User: The target is the small subunit of a bacterial anthranilate 1,2-dioxygenase.

Target sequence: MMGLPTLEQMQLQHAAAQVNALHAELIDDDRLEEWPDLFEENCRYSVISAENHNRSLNLAAVFCDSRGMLVDRIVSLRRANIFPAHSYRHILGPTRVKSTSGQIVTTQTNYVVLMTRNDGQTSIYNSGKYVDEIDVSGAAPRFLSKTAIFDTHLIDTMMVRPI

Starting minibinder sequence: SEEEDKEYKKELDKAIKILEKALKLVKEKKYDPEEIEKIIKELFKTLLDLQKKQNPKFFFRFDKAVLMHMKLANLFNQQQ

Predicted structure:
Amino acid sequence: MMGLPTLEQMQLQHAAAQVNALHAELIDDDRLEEWPDLFEENCRYSVISAENHNRSLNLAAVFCDSRGMLVDRIVSLRRANIFPAHSYRHILGPTRVKSTSGQIVTTQTNYVVLMTRNDGQTSIYNSGKYVDEIDVSGAAPRFLSKTAIFDTHLIDTMMVRPI
Amino acid sequence: SEEEDKEYKKELDKAIKILEKALKLVKEKKYDPEEIEKIIKELFKTLLDLQKKQNPKFFFRFDKAVLMHMKLANLFNQQQ
């Protein structure tokens, strides 16, 4: 059973929650060119099924091992003119701090991404949890790693935008 | 390089073709389970190698291949 948090613990949880909220905001508002700035230069970003993650299988649906690769992915998305217009909305659960090691905070946050089509229909596009390592050593928190572990067994739509 | 892009595309297209055929067979329940299991394992290795190479020209086609592989494995496991 956890006791009441210290001020420092509250500040860390708040910082982690804020960077996750900003992650969702940038993606949902189509501010994708700003999104890689939330990550360290030597970061990891993975979108992986729960099955592969639980079996320690490293094949991810989306995998980037640097901020440069995140930028490359956004550039590729903008140059590809084949994606239908959709709007996305992240709904995030509370960000729970699992542990700290030096200036790195490990967190877990549940997520749902809703998708609204041009006909006004809203459906669940993707859901799961983020397991993140967040570097709080600088002026602003940044992801050292973000792993989106999704629970859906069937995926009908290609994941072209970040989750 | 242009030559590296051609080799990447060739390997990726081959994997997708195999995935399409395997998915059809599993959906129709017309398969030898040992053969499908072998395909899933072999294509996992192929896709992991392609993931490590990360070619920006083919990001989304590679992502599709991984999703197809996940769908194949999930559907196959459900039928066992």
């Amino acid at each position: 059973m956890m006791g009441l948090p210290t001020l420092e613990q509250m500040q860390l949880q708040h910082a982690a929650a804020q960077v996750n909220a900003l992650h969702a905001e940038l993606i949902d508002d189509d501010r994708l060119e700003e999104w890689p700035d939330l990550f360290e230069e030597n970061c990891r970003y993975s979108v992986i099924s729960a099955e592969n993650h639980n079996r320690s299988l490293n094949l991810a649906a989306v995998f980037c091992d640097s901020r440069g690769m995140l930028v490359d992915r956004i550039v590729s998305l903008r140059r590809a003119n084949i994606f239908p217009a959709h709007s996305y909305r992240h709904i995030l659960g509370p960000t729970r701090v699992k542990s700290t090691s030096g200036q790195i905070v490990t967190t877990q946050t549940n997520y749902v991404v809703l998708m609204t089509r041009n006909d006004g229909q809203t459906s669940i596009y993707n859901s799961g949890k983020y397991v993140d390592e967040i570097d709080v050593s600088g002026a602003a928190p940044r992801f050292l790693s973000k792993t989106a572990i999704f629970d859906t067994h069937l995926i009908d739509t290609m994941m072209v935008r970040p989750i | 390089s242009e030559e590296e892009d051609k080799e990447y595309k060739k390997e990726l297209d081959k994997a997708i073709k195999i995935l399409e055929k395997a998915l059809k067979l599993v959906k129709e329940k017309k398969y030898d389970p040992e053969e499908i299991e072998k395909i899933i394992k072999e294509l996992f290795k192929t896709l992991l190698d392609l993931q490590k190479k990360q070619n920006p020209k083919f990001f989304f086609r590679f992502d599709k291949a991984v999703l197809m592989h996940m769908k194949l494995a999930n559907l196959f496991n459900q039928q066992q």

All structures and changes in binding discussed here are computed, not measured. What does Q51L+F62W do to the binder?

Advisor: Q51L+F62W is predicted to impair binding. In helix 2, binder Q51 hydrogen-bonds to the backbone of target N58 and A60 and rests against target L59 and F63. Binder F62, in helix 3, only grazes target L59. The variant has no reliable placement, so its contacts are unknown. Leucine cannot make the glutamine's hydrogen bonds, though the bulkier tryptophan may also matter.

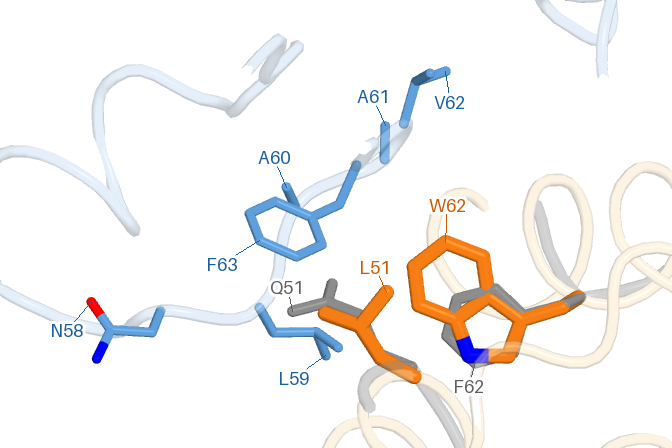
Q51L+F62W overlaid on the parent's pose near target N58, L59, A60 and F63, with old side chains gray, new ones orange and target residues blue. The close-ups each come from a single predicted structure, whose polar contacts are dashed; some don't hold up in repeat predictions, and the text doesn't count them.

User: What about Q51F alone?

Advisor: Q51F underperforms in silico, again without a trustworthy pose. Phenylalanine offers more nonpolar surface but cannot hydrogen-bond to the target backbone, which suggests that the amide of binder Q51 helps position the binder. The starting design remains the parent sequence.

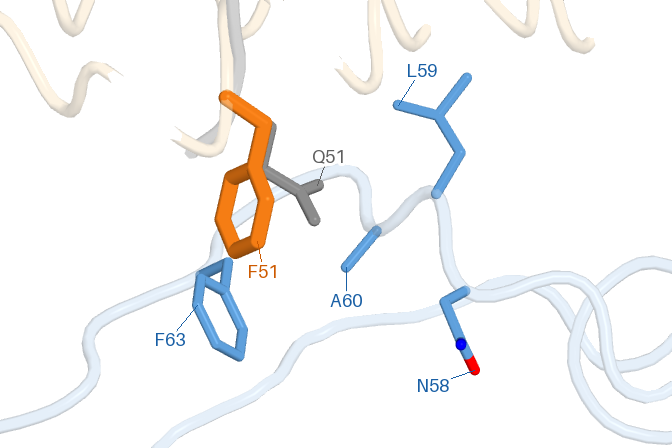
Q51F overlaid on the parent's pose beside target N58, L59, A60 and F63.

User: How does I16F+M70H fare?

Advisor: This variant is predicted to bind much more tightly and becomes the parent sequence. Binder position 16, in helix 1, makes no lasting target contact with either side chain. In helix 3, M70 lies against target S49, A61 and F150, whereas H70 keeps only S49, and binder D63 and L67 now reach target A61. Histidine may let the helix seat better, but the contacts do not clearly explain so large a gain, and neither mutation is tested alone.

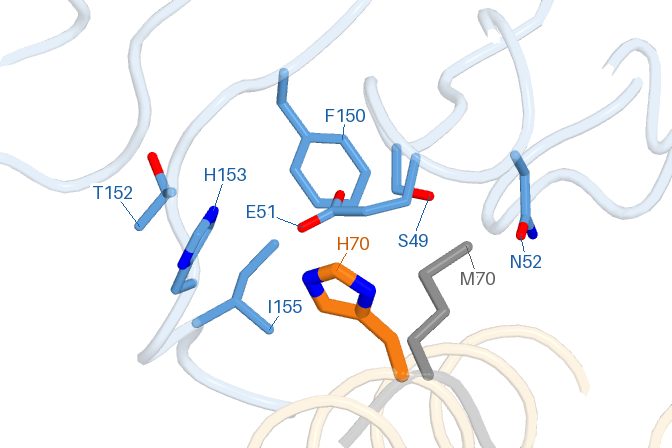
M70H amid target S49, F150, T152 and H153.

User: What happens with Q54K?

Advisor: Q54K is predicted to destabilize the complex and is not kept. Binder Q54, in the loop between helices 2 and 3, touches target F63 and M69. Lysine keeps M69 and forms a salt bridge with target D65, but leaves F63. In this parent, the new charge pair apparently does not repay that loss.

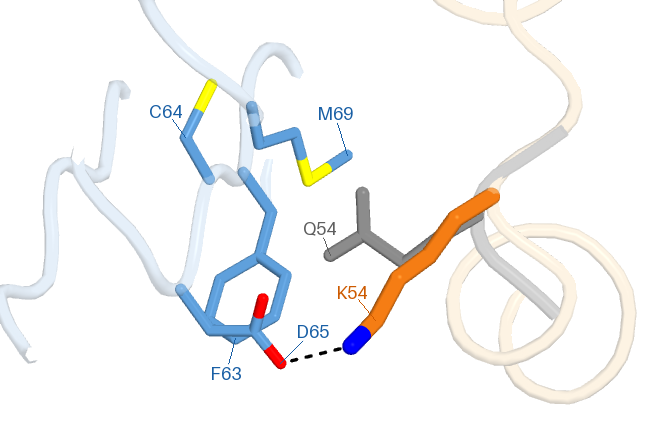
Q54K near target F63, D65 and M69.

User: And K64L+N74E?

Advisor: The prediction is for much weaker binding, so both mutations are dropped. In helix 3, binder K64 leans on target T157, while N74 only skims target E51 and H153. The variant cannot be placed with confidence. A glutamate near target E51 could be repelled, but losing the lysine might contribute too.

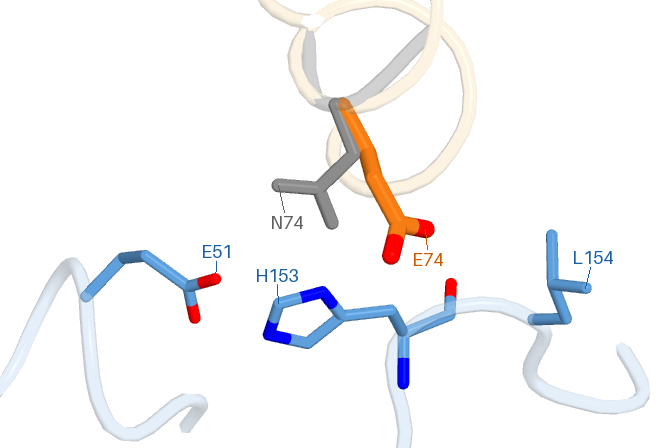
N74E overlaid on the parent's pose near target E51, H153 and L154.

User: What does F44Y+L47V do?

Advisor: It is predicted to impair binding severely and is discarded. Both helix 2 positions keep their partners: binder 44 covers target L57 and L59, and binder 47 touches target L59. Tyrosine even adds a hydrogen bond to the backbone of target N58. Despite some new contacts elsewhere, however, binder D63, V66 and L67 all lose target A61. Reshaping this hydrophobic patch may pull helix 3 out of place.

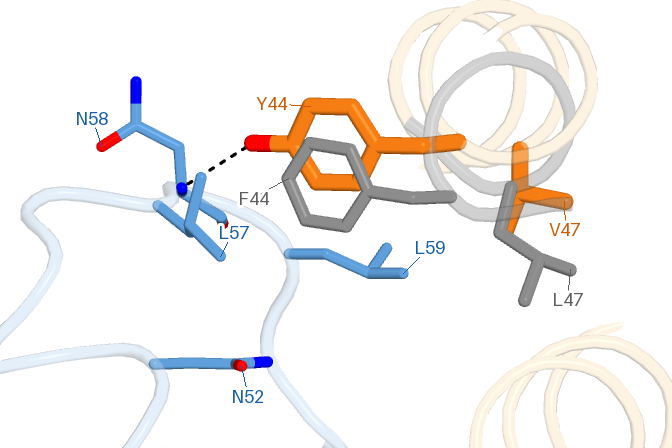
F44Y+L47V beside target L57, N58 and L59.

User: How about F59L+F60M?

Advisor: This pair underperforms badly in silico, so the parent sequence stands. Early in helix 3, binder F59 lies across target M69, D72 and R73, and binder F60 covers target R73, S76, L77 and V160. Leucine gives up M69, while methionine loses R73 and V160 and picks up target M158. Helix 3 again loses target A61. The broad, rigid rings may fill this surface better, though the two effects cannot be separated.

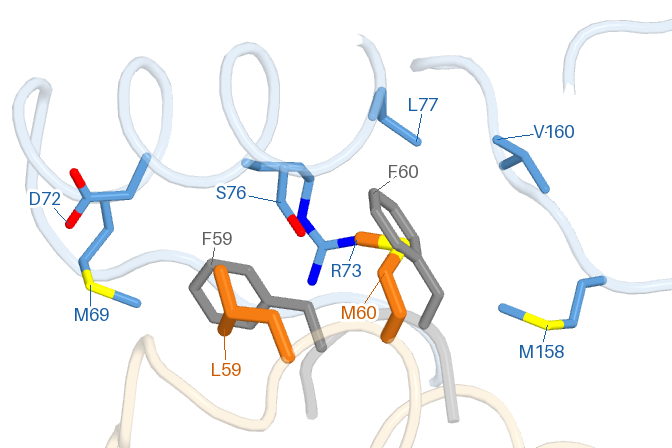
F59L+F60M against target M69, D72, R73, S76, L77, M158 and V160.

User: What is the effect of F62L+D63T?

Advisor: F62L+D63T is predicted to stabilize the complex, and both mutations carry forward. Binder F62 merely brushes target L59 and A60, and leucine has no persistent contact. Binder D63 touches target A61 and forms a salt bridge with target R73. Threonine hydrogen-bonds to both R73 and the A61 backbone, and also touches target M159. A small polar side chain plausibly suits this enclosed spot, being cheaper to bury than a charge, although F62L may share the credit.

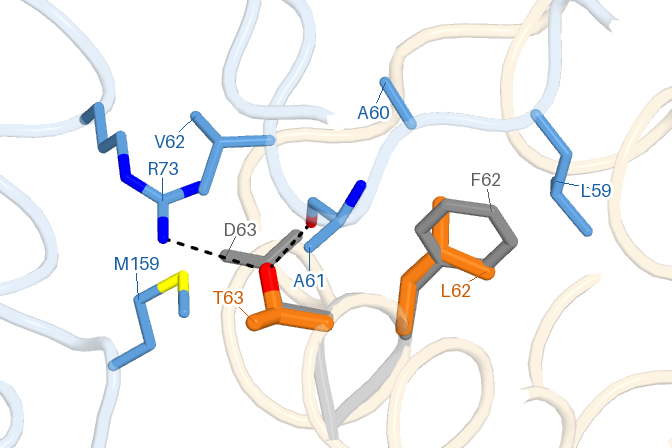
F62L+D63T near target L59, A60, A61, R73 and M159.

User: What does Q54Y do?

Advisor: Q54Y is predicted to bind far more weakly and is set aside. In this parent, binder Q54 hydrogen-bonds to the backbone of target F63 and touches target F63, D65 and M69. Tyrosine sits against target D72 instead, and the binder shifts. Binder L48 loses target N58 and L59, and binder Q51 loses its hydrogen bond to N58. The ring probably does not fit where the slender glutamine does.

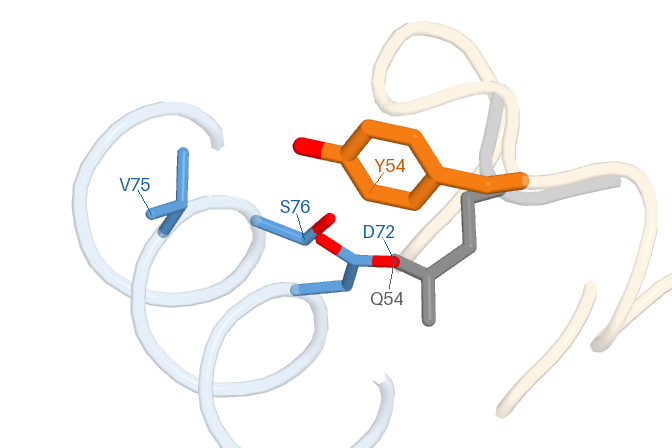
Q54Y near target D72, V75 and S76, with the old binder overlaid on the new pose.

User: And N77R?

Advisor: N77R outperforms the parent sequence in silico and replaces it. Near the end of helix 3, binder N77 has no regular partner, but arginine reaches target E51 and forms a salt bridge. That attraction seems to outweigh the nearby positive charge of target R55 and the loss of some contacts from binder Q54 and P56.

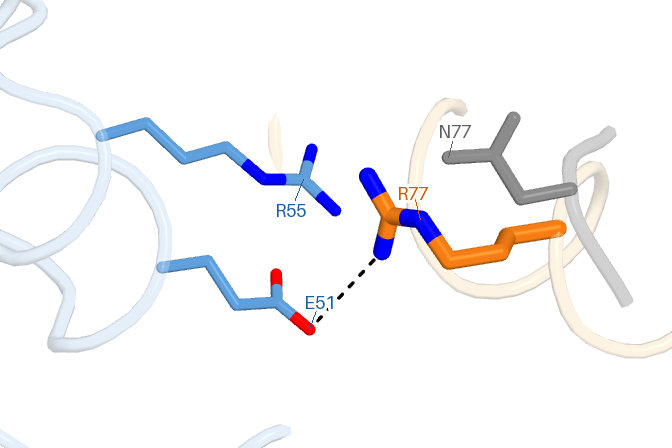
N77R with target E51 and R55.

User: How does Q54W+P56L turn out?

Advisor: It is predicted to destabilize the complex strongly, and neither mutation stays. Binder Q54 bonds to the backbone of target F63 and touches target M69, while the backbone of binder P56 hydrogen-bonds to target S76. No dependable pose emerges for the variant. Tryptophan may crowd the site, as tyrosine appears to, and removing proline may loosen the loop.

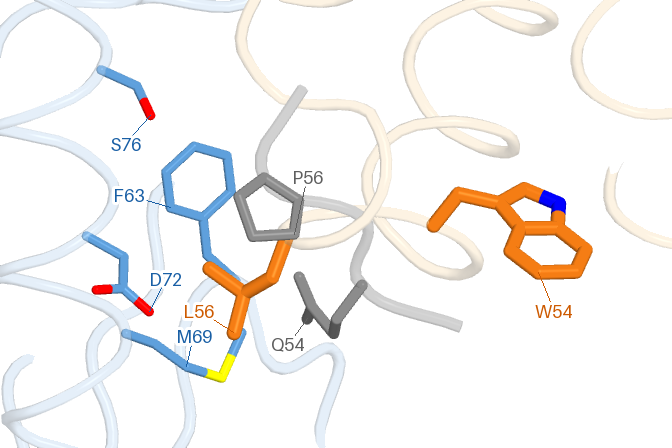
Q54W+P56L near target F63, M69, D72 and S76.

User: What about F44L?

Advisor: F44L is predicted to leave binding essentially unchanged, so the parent keeps F44. Leucine meets target L57 and L59 just as phenylalanine does. This position seems to need nonpolar surface more than an aromatic ring.

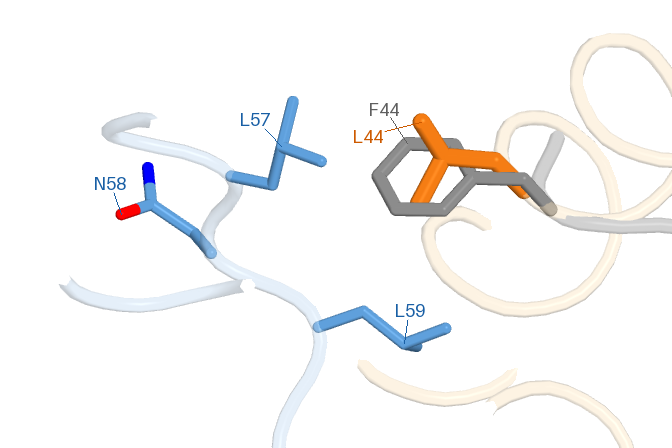
F44L beside target L57, N58 and L59.

User: What happens with K71L?

Advisor: A large drop in binding is predicted, and K71 stays. This helix 3 lysine has only glancing contact with target H153, I155 and T157, and leucine has no consistent partner. Yet the binder moves, binder L48 and Q51 let go of target N58, and binder T63 loses its hydrogen bond to target R73. The lysine's light contacts do not explain this, though an exposed leucine might favor another placement.

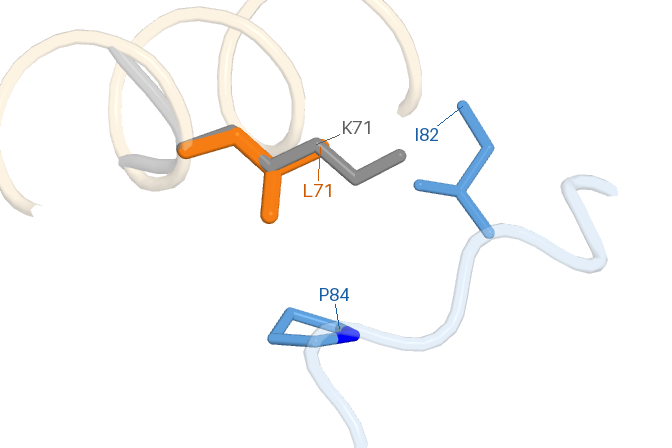
K71L with target I82 and P84, the old binder overlaid on the new pose.

User: How does K41E+Q54K do?

Advisor: This variant is predicted to improve binding and becomes the parent sequence. Binder position 41, in helix 2, makes no sustained target contact before or after. Binder K54 trades the hydrogen bond to the target F63 backbone for a salt bridge with target D65, keeping target M69. Binder H70 gains a hydrogen bond to the backbone of target T152, while binder R77 loses its bridge to target E51. Q54K alone forms the same D65 bridge in an earlier parent and underperforms, so the gain may depend on K41E or on the intervening mutations.

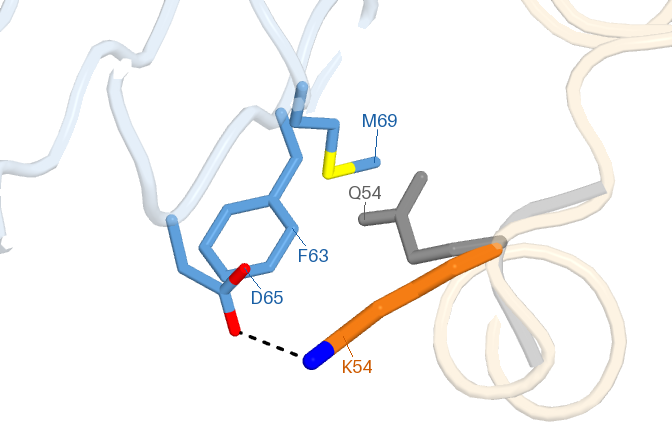
Q54K with target F63, D65 and M69.

User: And K64L+Q78T?

Advisor: K64L+Q78T underperforms by a wide margin in silico and is not adopted. Binder K64 only grazes target T157, as binder Q78 does target H153, and the variant's pose is too uncertain to interpret. Both variants containing K64L fare poorly, which casts suspicion on the leucine, but each carries another mutation.

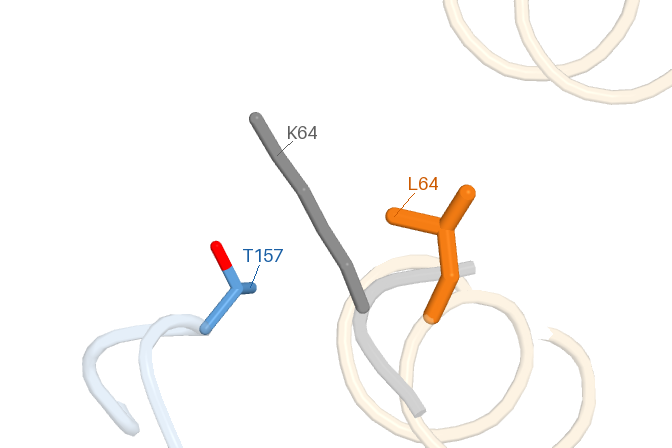
K64L overlaid on the parent's pose next to target T157.

User: What does L48V+F59L do?

Advisor: Predicted binding stays about the same, and so does the parent sequence. In helix 2, binder V48 keeps the leucine's contacts with target N58 and L59. Binder L59 holds target D72 and R73 but loses target M69. Since F59L is tolerated here, F60M looks the likelier cause of the F59L+F60M setback, though the backgrounds differ.

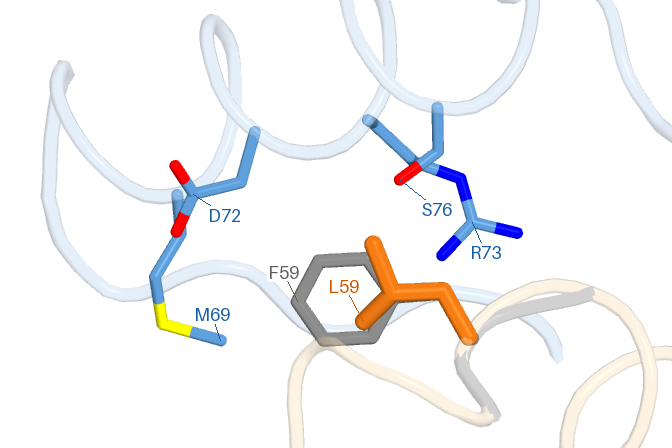
F59L near target M69, D72, R73 and S76.

User: Which design is best overall, and what does this target want from a binder?

Advisor: The best design carries I16F+K41E+Q54K+F62L+D63T+M70H+N77R. It is predicted to bind much more tightly than the start, with a confidently modelled interface.

Final sequence: SEEEDKEYKKELDKAFKILEKALKLVKEKKYDPEEIEKIIEELFKTLLDLQKKKNPKFFFRLTKAVLMHHKLANLFRQQQ

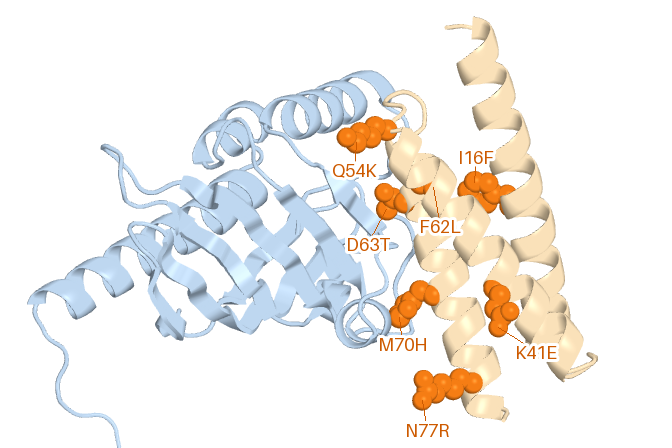
The whole final complex, with the target pale blue, the binder pale orange and side chains that differ from the start shown as orange spheres.

The predictions favor nonpolar side chains at binder 44, 47 and 48, gathered around target L59, with phenylalanine or leucine serving at 44. Binder Q51 appears to anchor this patch through hydrogen bonds to the backbone of target N58 and A60. Along the target helix from M69 to L77, they favor phenylalanine at binder 60 and accept phenylalanine or leucine at 59.

Near target A61, the preferred arrangement is a small hydrogen-bonding side chain, binder T63, beside the nonpolar V66 and L67. Binder H70 reaches target S49, F150, T152 and H153. Both T63 and H70 arrive with partner mutations, so their individual worth is inferred. Binder 54 suits a slender polar side chain, glutamine or, depending on background, lysine paired with target D65. Arginine is favored at binder 77, although its salt bridge does not persist in the final model.

The predictions argue against hydrophobic replacements for binder Q51, aromatic rings at 54, leucine at 71 and probably 64, and the F44Y+L47V pair. They also disfavor changes that draw helix 3 away from target A61, even when new contacts appear elsewhere.